# Substitutions in a minibinder directed at a TPM domain-containing protein

A tryptophan near the N terminus is the most distinctive residue of this site on a TPM domain-containing protein from Pseudomonadota. It sits on a helix alongside methionine, leucine and isoleucine side chains, followed by a stretch rich in basic residues.

Target sequence: MNMNRLIKHLWSHSRKVEKCFSKEDLAAITNAIRDSEAQHSGQICFAVEGALDTLALLKDLSPRDRAIEVFTNLRVWDTEHNNGVLIYILLADHAVEIIADRGIHSNADASAWDVICHEIESKFALNEYQAGILSGIEMVSQLLQSQFPGKSSSDNEIPDTPVLMN

Starting minibinder, with 69 residues and three helices: SLSEDDREFLRALFAAGEDARERLAINRDYARRQGIEAPPIDTDEEFEDFRVARRDLVAVLREWVARNQ

Here is the predicted structure of the unmutated complex.
């Protein structure tokens, strides 16, 4: 880890989620996730973290490894068909990670997740945070529709509301 | 390896000790010189958030320096 990364994360005030996503943005994201569930039986979770804490920084925790921790802690794995997907944002690193559970076929389609991450990142580079996430949700929804078509008969297993971590 | 700017930043920060306002000013000046975004802190709540979130700052930096000698 270099000094630049350390300072970016230690400046957590500038990385607060509320400065990147308005209440209106968060409502639109919630609605997009909920509306996608009419098209597939998978589960989409969106989480955004401003910066890593002190211990994670000392360990030089990567955005990918942090996303795996978040996936576990939010119990995105706890669905009947192992079809949860986490879209994770680490603002201080400008990082986008997608973690898909075991029931979603496609370690053979690892490039599909990369395409989605790059789309979100391209919007973030223009400070278009809401548009980037909405586009990402749509693209994830299309992948889930191909593997888990039709509306789930069960109640929502993972909350649709964005998880904000400051 | 640490640049001269990094060394000056660390010396100033260690000298400031527990003075949170001085630490904020030192951090802001370093961020500006490195091209890192440092938005203003406009409210007492924002300053308190900074103070709490950064109370470990000196310890983190001492540990980081020790690992990267």
């Amino acid at each position: 880890m270099n000094m630049n990364r350390l300072i970016k994360h230690l400046w957590s005030h500038s990385r607060k989620v509320e400065k990147c996503f308005s209440k209106e943005d968060l409502a639109a994201i919630t609605n997009a996730i909920r509306d996608s569930e009419a098209q597939h039986s998978g589960q989409i979770c969106f989480a955004v973290e401003g910066a890593l804490d002190t211990l994670a920084l000392l360990k030089d925790l990567s955005p990918r490894d942090r996303a795996i921790e978040v996936f576990t802690n939010l119990r995105v794995w706890d669905t009947e068909h192992n079809n949860g997907v986490l879209i994770y944002i680490l603002l201080a690193d400008h990082a986008v990670e997608i973690i898909a559970d075991r029931g979603i076929h496609s370690n053979a389609d690892a490039s599909a997740w990369d395409v989605i991450c790059h789309e979100i990142e391209s919007k973030f580079a223009l400070n278009e945070y809401q548009a980037g996430i909405l586009s990402g949700i749509e693209m994830v929804s299309q992948l889930l529709q191909s593997q888990f078509p039709g509306k789930s008969s069960s109640d929502n297993e993972i909350p649709d509301t964005p998880v904000l971590m400051n | 390896s640490l640049s001269e700017d990094d060394r000056e930043f660390l010396r100033a920060l260690f000298a400031a000790g527990e003075d949170a306002r001085e630490r904020l000013a030192i951090n802001r000046d370093y961020a500006r010189r490195q091209g890192i975004e440092a938005p203003p802190i406009d409210t007492d709540e924002e300053f308190e958030d900074f103070r709490v979130a950064r109370r470990d700052l000196v310890a983190v930096l001492r540990e980081w320096v020790a690992r990267n000698q």

All structures and binding outcomes described here were computed, and none was measured. Each round was compared with the parent, the best design up to that point. Substitutions always refer to the binder, and target residues are marked as such.

## Round 1. Y30L/E37N

Y30 in helix 2 lay against target M3 and I7, and loop residue E37 formed a salt bridge with target R15. When introduced together, Y30L/E37N impaired predicted binding and were discarded. No reliable pose was obtained, although leucine may have covered the hydrophobic surface less fully than the ring.

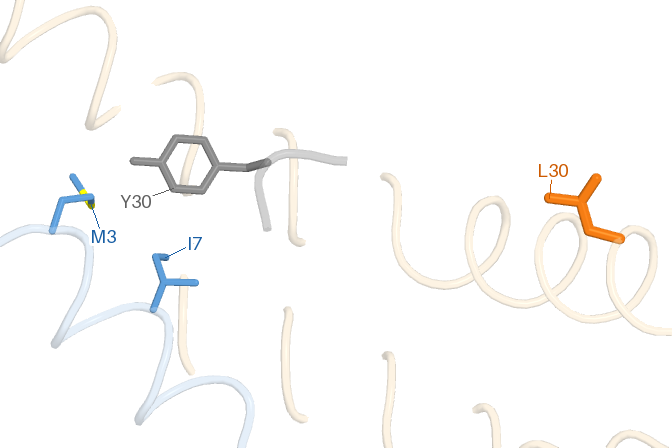
Y30L overlaid on the parent's pose, with the old side chain gray, the new one orange, and target M3 and I7 blue. Only one of the repeated predictions is pictured each time, with dashes for its possible hydrogen bonds; the text counts only contacts that most of the models share.

## Round 2. E37R

This substitution reversed the charge paired with target R15. The variant was predicted to bind about as well as the parent, which was kept. Its placement was uncertain, but the result suggested that the salt bridge contributed little, making Y30L the likelier cause of the loss in round 1.

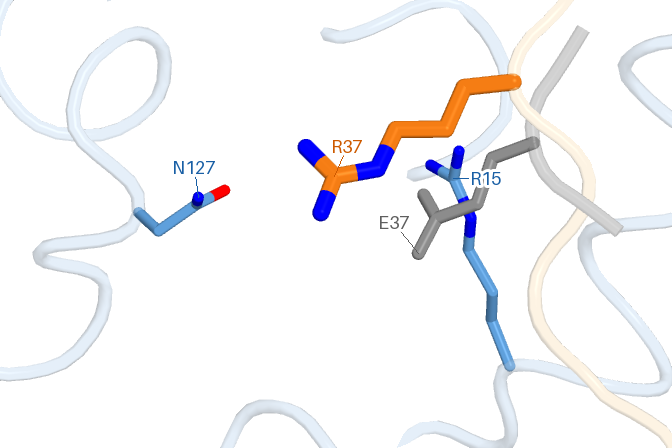
E37R with target R15 and N127.

## Round 3. D6V/R67W

D6 in helix 1 touched target M3, while R67 in helix 3 rested on target L58 and hydrogen-bonded to its backbone. With D6V/R67W, the modelled hold on the target was looser, and the parent stayed. Without a dependable pose, neither lost polar side chain could be singled out.

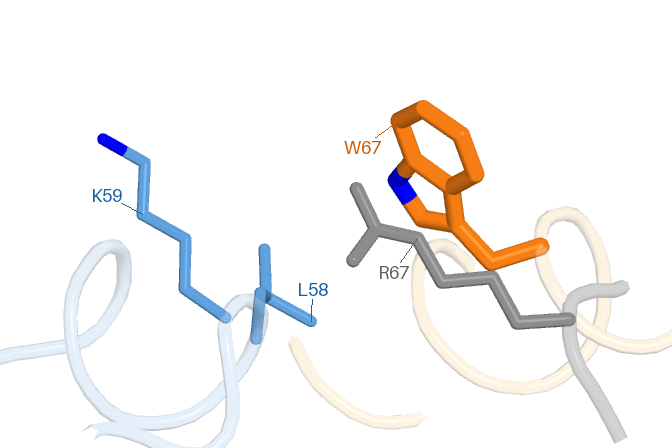
R67W with target L58 and K59.

## Round 4. F9A/R54A

F9 in helix 1 contacted target I7. R54 in helix 3 lay against target L10 and hydrogen-bonded to the backbone of target H9 and L10. Computation suggested poorer binding for F9A/R54A, which was dropped. The complex could not be modelled confidently, and either truncation might have been responsible.

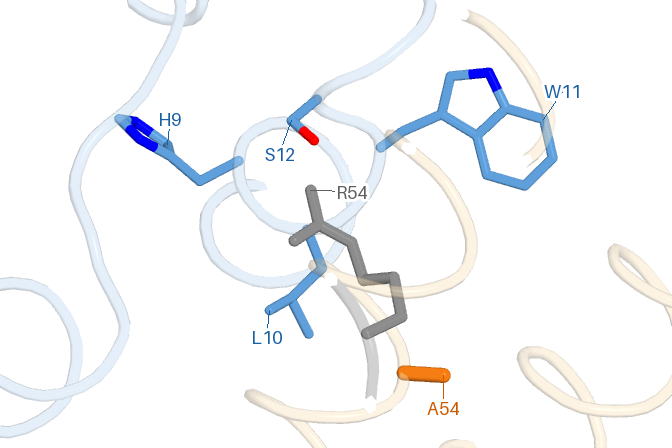
R54A overlaid on the parent's pose, with target H9, L10, W11 and S12.

## Round 5. N27F/V60G

N27 in helix 2 met target W11, and V60 in helix 3 met target T54. According to the model, N27F/V60G greatly increased binding, and the variant became the parent.

F27 contacted both L10 and W11 of the target, whereas G60 only grazed target L58. Binder Y30, A53 and R54 gained hydrogen bonds to target N4, T54 and L52, respectively, while R67 lost its bond to target L58. An aromatic ring probably suited this nonpolar patch better than an amide, and glycine may have let helix 3 resettle, but the effects were not separated.

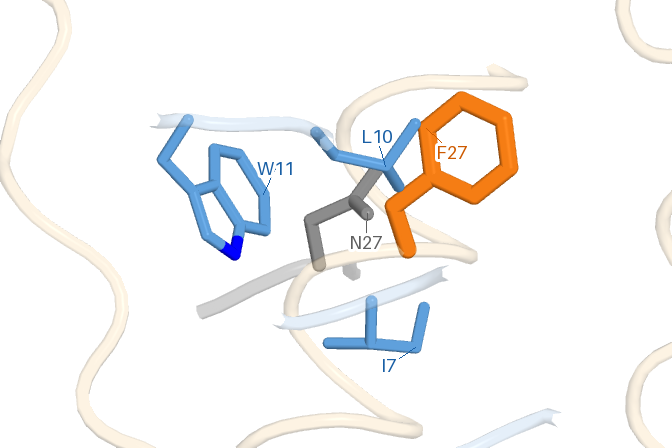
N27F with target I7, L10 and W11.

## Round 6. F9V/L57D

F9 now covered target M3 and I7, and L57 in helix 3 touched target L6, T54 and L58. Introducing F9V/L57D severely impaired predicted binding, so neither was kept. No trustworthy pose emerged. Loss of the ring and burial of a carboxylate among leucines were both plausible causes.

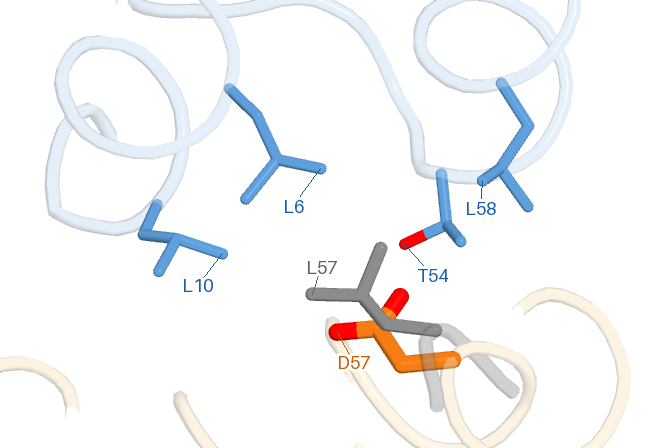
L57D overlaid on the parent's pose, with target L6, L10, T54 and L58.

## Round 7. D56Y

D56 in helix 3 made only marginal contact with target T54 and L58. The D56Y variant was a weaker predicted binder and was set aside. Y56 merely brushed target T54, so the contacts did not explain the decline.

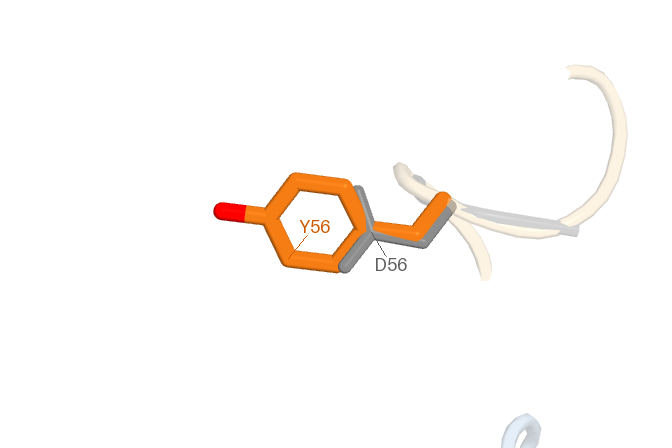
D56Y, with no target residue near enough to be drawn.

## Round 8. D6E/D49R

D6 still touched target M3, whereas D49 in helix 3 had no consistent partner in this parent. The effect of D6E/D49R was a tighter computed hold, and both were carried forward.

E6 added a hydrogen bond to the backbone of target M3, and binder Q34 gained one to target N4. Binder F50 and L61 picked up contacts with target L10 and M3, respectively. R49 lay near target R15, a normally unfavorable pairing of like charges. The longer reach of glutamate offered the simpler explanation, although neither substitution was tested alone.

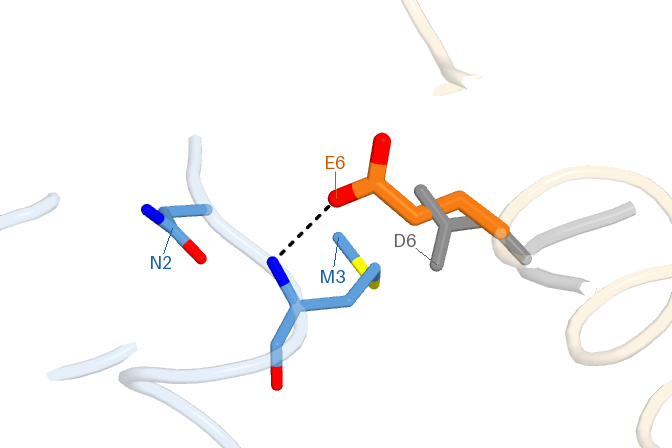
D6E with target N2 and M3.

## Round 9. L57F/G60Q

L57 sat against target L6, T54 and L58, and G60 scarcely reached target L58. Evaluation of L57F/G60Q predicted much poorer binding, and the parent was retained. F57 contacted target L6, L10 and T54, and Q60 met target T54 and L55, but the backbone hydrogen bond from binder A53 to target T54 disappeared. The added bulk may have displaced helix 3.

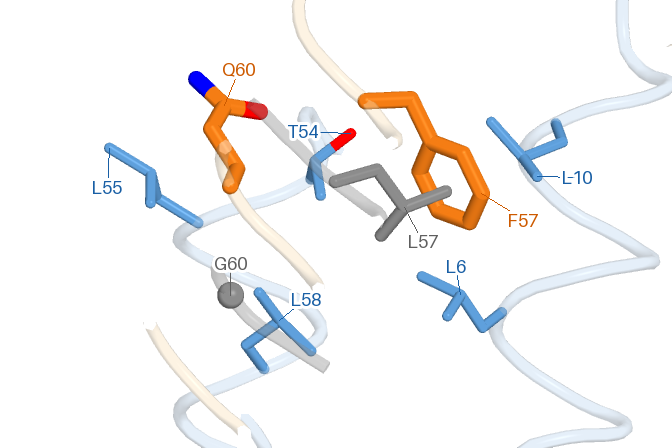
L57F/G60Q with target L6, L10, T54, L55 and L58.

## Round 10. A53V

A53 in helix 3 hydrogen-bonded through its backbone to target T54. In the model, A53V sharply decreased binding and was rejected. V53 pressed on target L10 and H13, and the bond was lost, as was one between the binder's P40 backbone and target H13. A branched side chain was probably too large for this close approach.

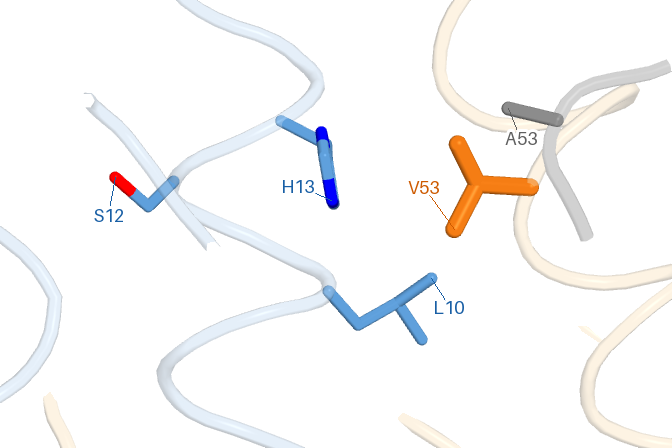
A53V with target L10, S12 and H13.

## Round 11. Q34S/I41H

Q34 in helix 2 hydrogen-bonded to target N4, and loop residue I41 leaned on target H13. When placed in the parent, Q34S/I41H strongly impaired modelled binding and were not adopted. S34 hardly reached target N4, and H41 found no stable partner. Serine was probably too short, and histidine may have replaced the aliphatic contact poorly.

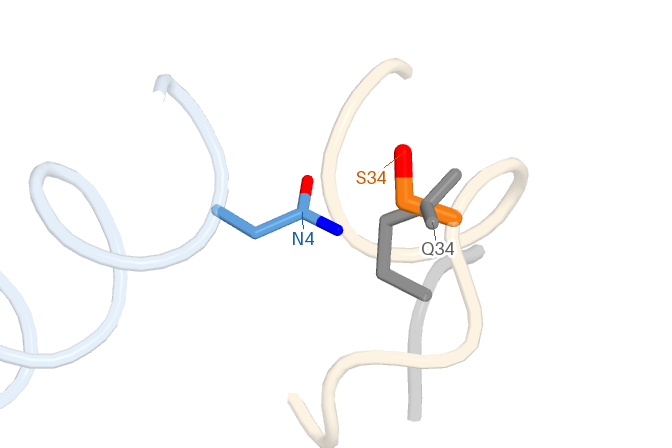
Q34S with target N4.

## Round 12. R28K/A53K

R28 in helix 2 flanked target W11, and the A53 backbone bonded to target T54. The R28K/A53K variant was a far weaker predicted binder, leaving the parent in place. K28 preserved the tryptophan contact, whereas K53 met target L10 and lost the hydrogen bond. Loop contacts with target H13 and S14 also vanished. The resemblance to A53V suggested crowding at position 53, without excluding a cost from R28K.

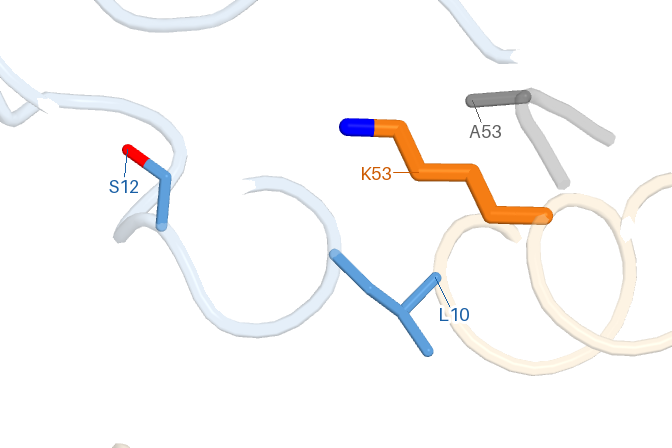
A53K with target L10 and S12.

## Round 13. Q34N/P39E

Q34 engaged target N4, and P39 in the loop rested on target W11 and S14. With Q34N/P39E, the predicted hold loosened, and the pair was dropped. E39 still touched target W11 and formed a salt bridge with target K19, but N34 lost the hydrogen bond. The new charge pair apparently did not offset the shorter amide, a more flexible loop, or both.

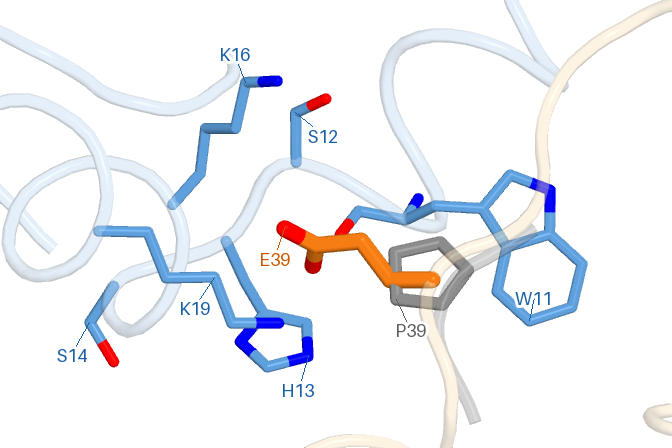
P39E with target W11, S12, H13, S14, K16 and K19.

## Round 14. R49H/R54I

R49 lay near target R15. R54 touched target L10 and hydrogen-bonded to target T54 and the backbone of target H9, L10 and L52. Calculations pointed to much poorer binding for R49H/R54I, which was discarded. H49 had no persistent contact, and I54 kept only the packing against target L10. The cost could have come from position 49, the lost bonds or the branched isoleucine.

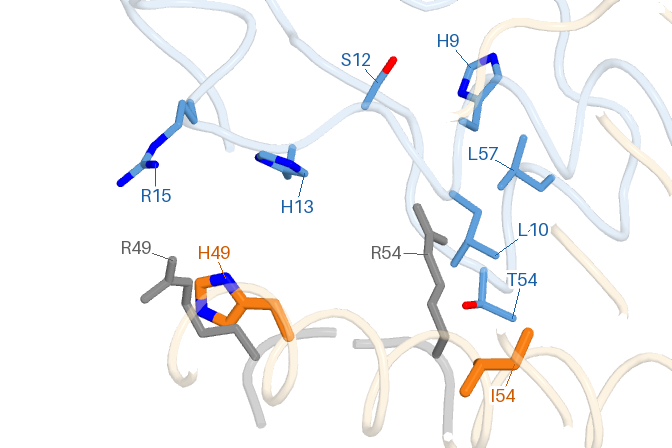
R49H/R54I with target H9, L10, S12, H13, R15, T54 and L57.

## Round 15. A31S

A31 in helix 2 lightly touched target I7 and W11. According to the model, A31S decreased binding, and alanine was retained. S31 hydrogen-bonded to target W11, but binder P39, P40 and I41 lost contacts with target S14 or H13. Accommodating a hydroxyl beside the indole may have shifted the neighboring loop.

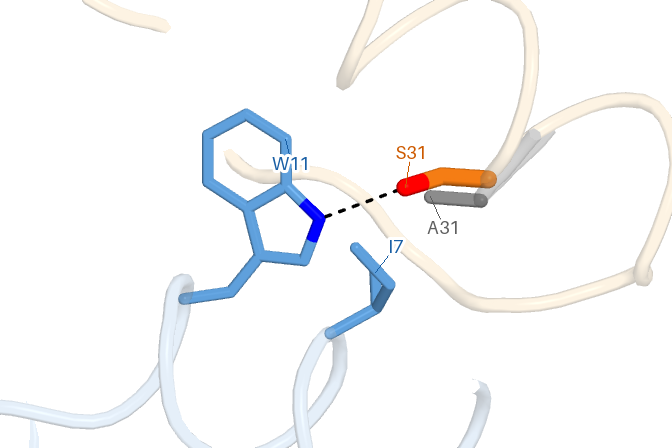
A31S with target I7 and W11.

## Round 16. R54A

R54, with its hydrogen bonds to target H9, L10, L52 and T54, was now replaced alone. Introduced into this parent, R54A improved predicted binding and was carried forward.

A54 only skimmed target L10. Elsewhere, binder F27 regained target W11, P39 met target R15, and E45 formed a salt bridge with target K16, although the hydrogen bonds to target N4 were lost. Removing a bulky side chain that is costly to desolvate may have allowed a better overall fit. In hindsight, lost arginine bonds seemed an unlikely explanation for round 14, and F9A became the likelier liability in round 4, albeit in a different parent.

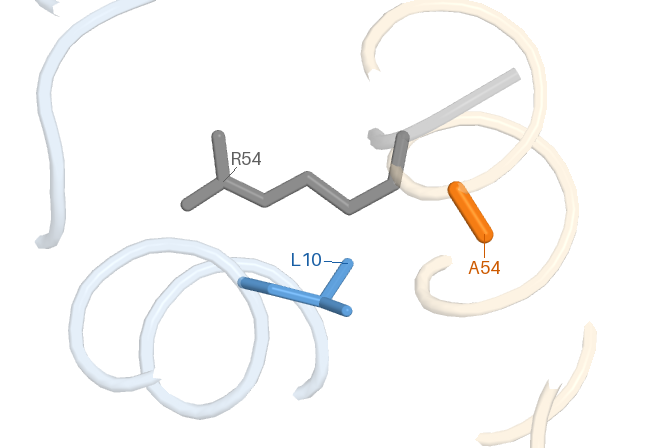
R54A with target L10, the old binder overlaid on the new pose.

## Round 17. L57A

In the new parent, L57 contacted target L6 and L10. The L57A variant was predicted to be about equally effective and did not replace it. A57 made only faint contact with target L6 and T54, while binder L61 moved from target M1 to target M3 and L6, perhaps compensating.

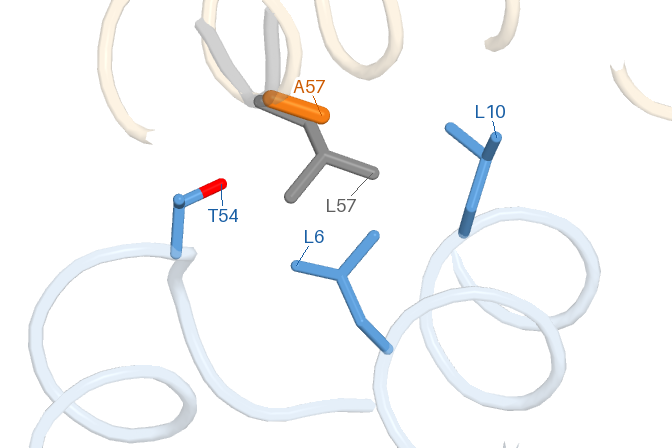
L57A with target L6, L10 and T54.

## Round 18. L57N

The same leucine, against target L6 and L10, was exchanged for a polar residue of similar size. The computed hold with L57N was neither clearly tighter nor looser, and the parent stayed. N57 touched target L6 and hydrogen-bonded to target T54, which may have balanced the lost hydrophobic contact.

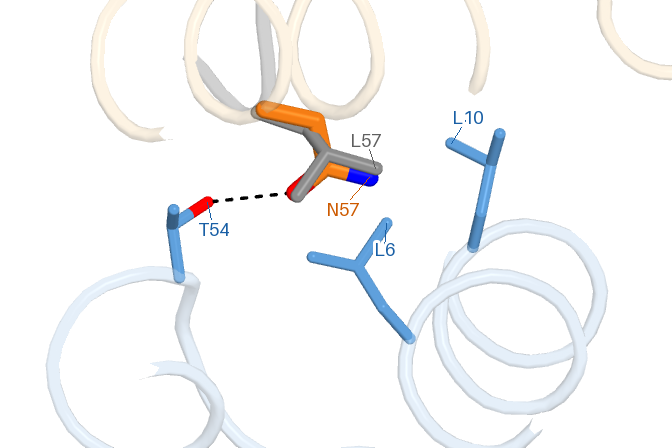
L57N with target L6, L10 and T54.

## The final design and what the predictions favor

The best design was that of round 16, carrying D6E/N27F/D49R/R54A/V60G. It was predicted to bind far better than the starting design, and its interface was modelled with confidence.

Final sequence: SLSEDEREFLRALFAAGEDARERLAIFRDYARRQGIEAPPIDTDEEFERFRVAARDLVAGLREWVARNQ

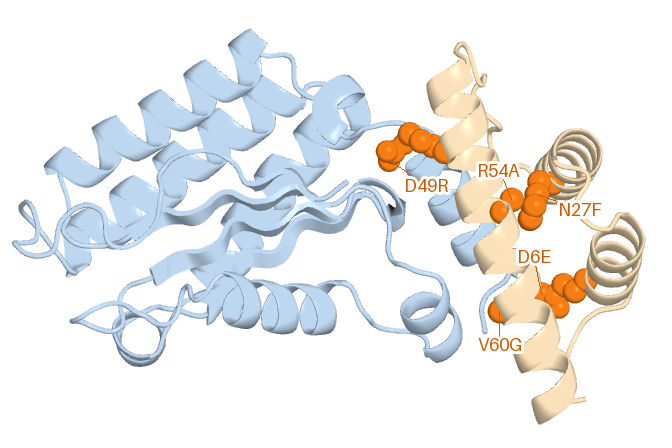
The final complex, with the target pale blue, the binder pale orange and side chains that differ from the start as orange spheres.

The predictions favored a largely hydrophobic surface around the target's N-terminal helix. Binder L24, F27, R28, A38, P39 and F50 surrounded target W11, while the aromatic binder residues F9 and Y30 covered target M3 and I7. Every variant that shrank either of those two rings fared worse, though each carried a second substitution. At the edges, the preferred designs had long polar side chains: E6 beside target M3, Q34 beside target N4, and R49 at the backbone of target H13. Binder E45 and E46 paired with target K16 and K19.

Along helix 3, the predictions favored small residues: alanine at 53 and 54, and glycine at 60, the last tested only in pairs. Position 57 tolerated leucine, alanine or asparagine in the final background, whereas earlier pairs containing aspartate or phenylalanine there fared much worse. The models argued against bulk at 53, tyrosine at 56, a hydroxyl at 31, and the paired changes that shortened Q34 while replacing P39 or I41. An added hydrogen bond or salt bridge was not in itself a sign of better predicted binding.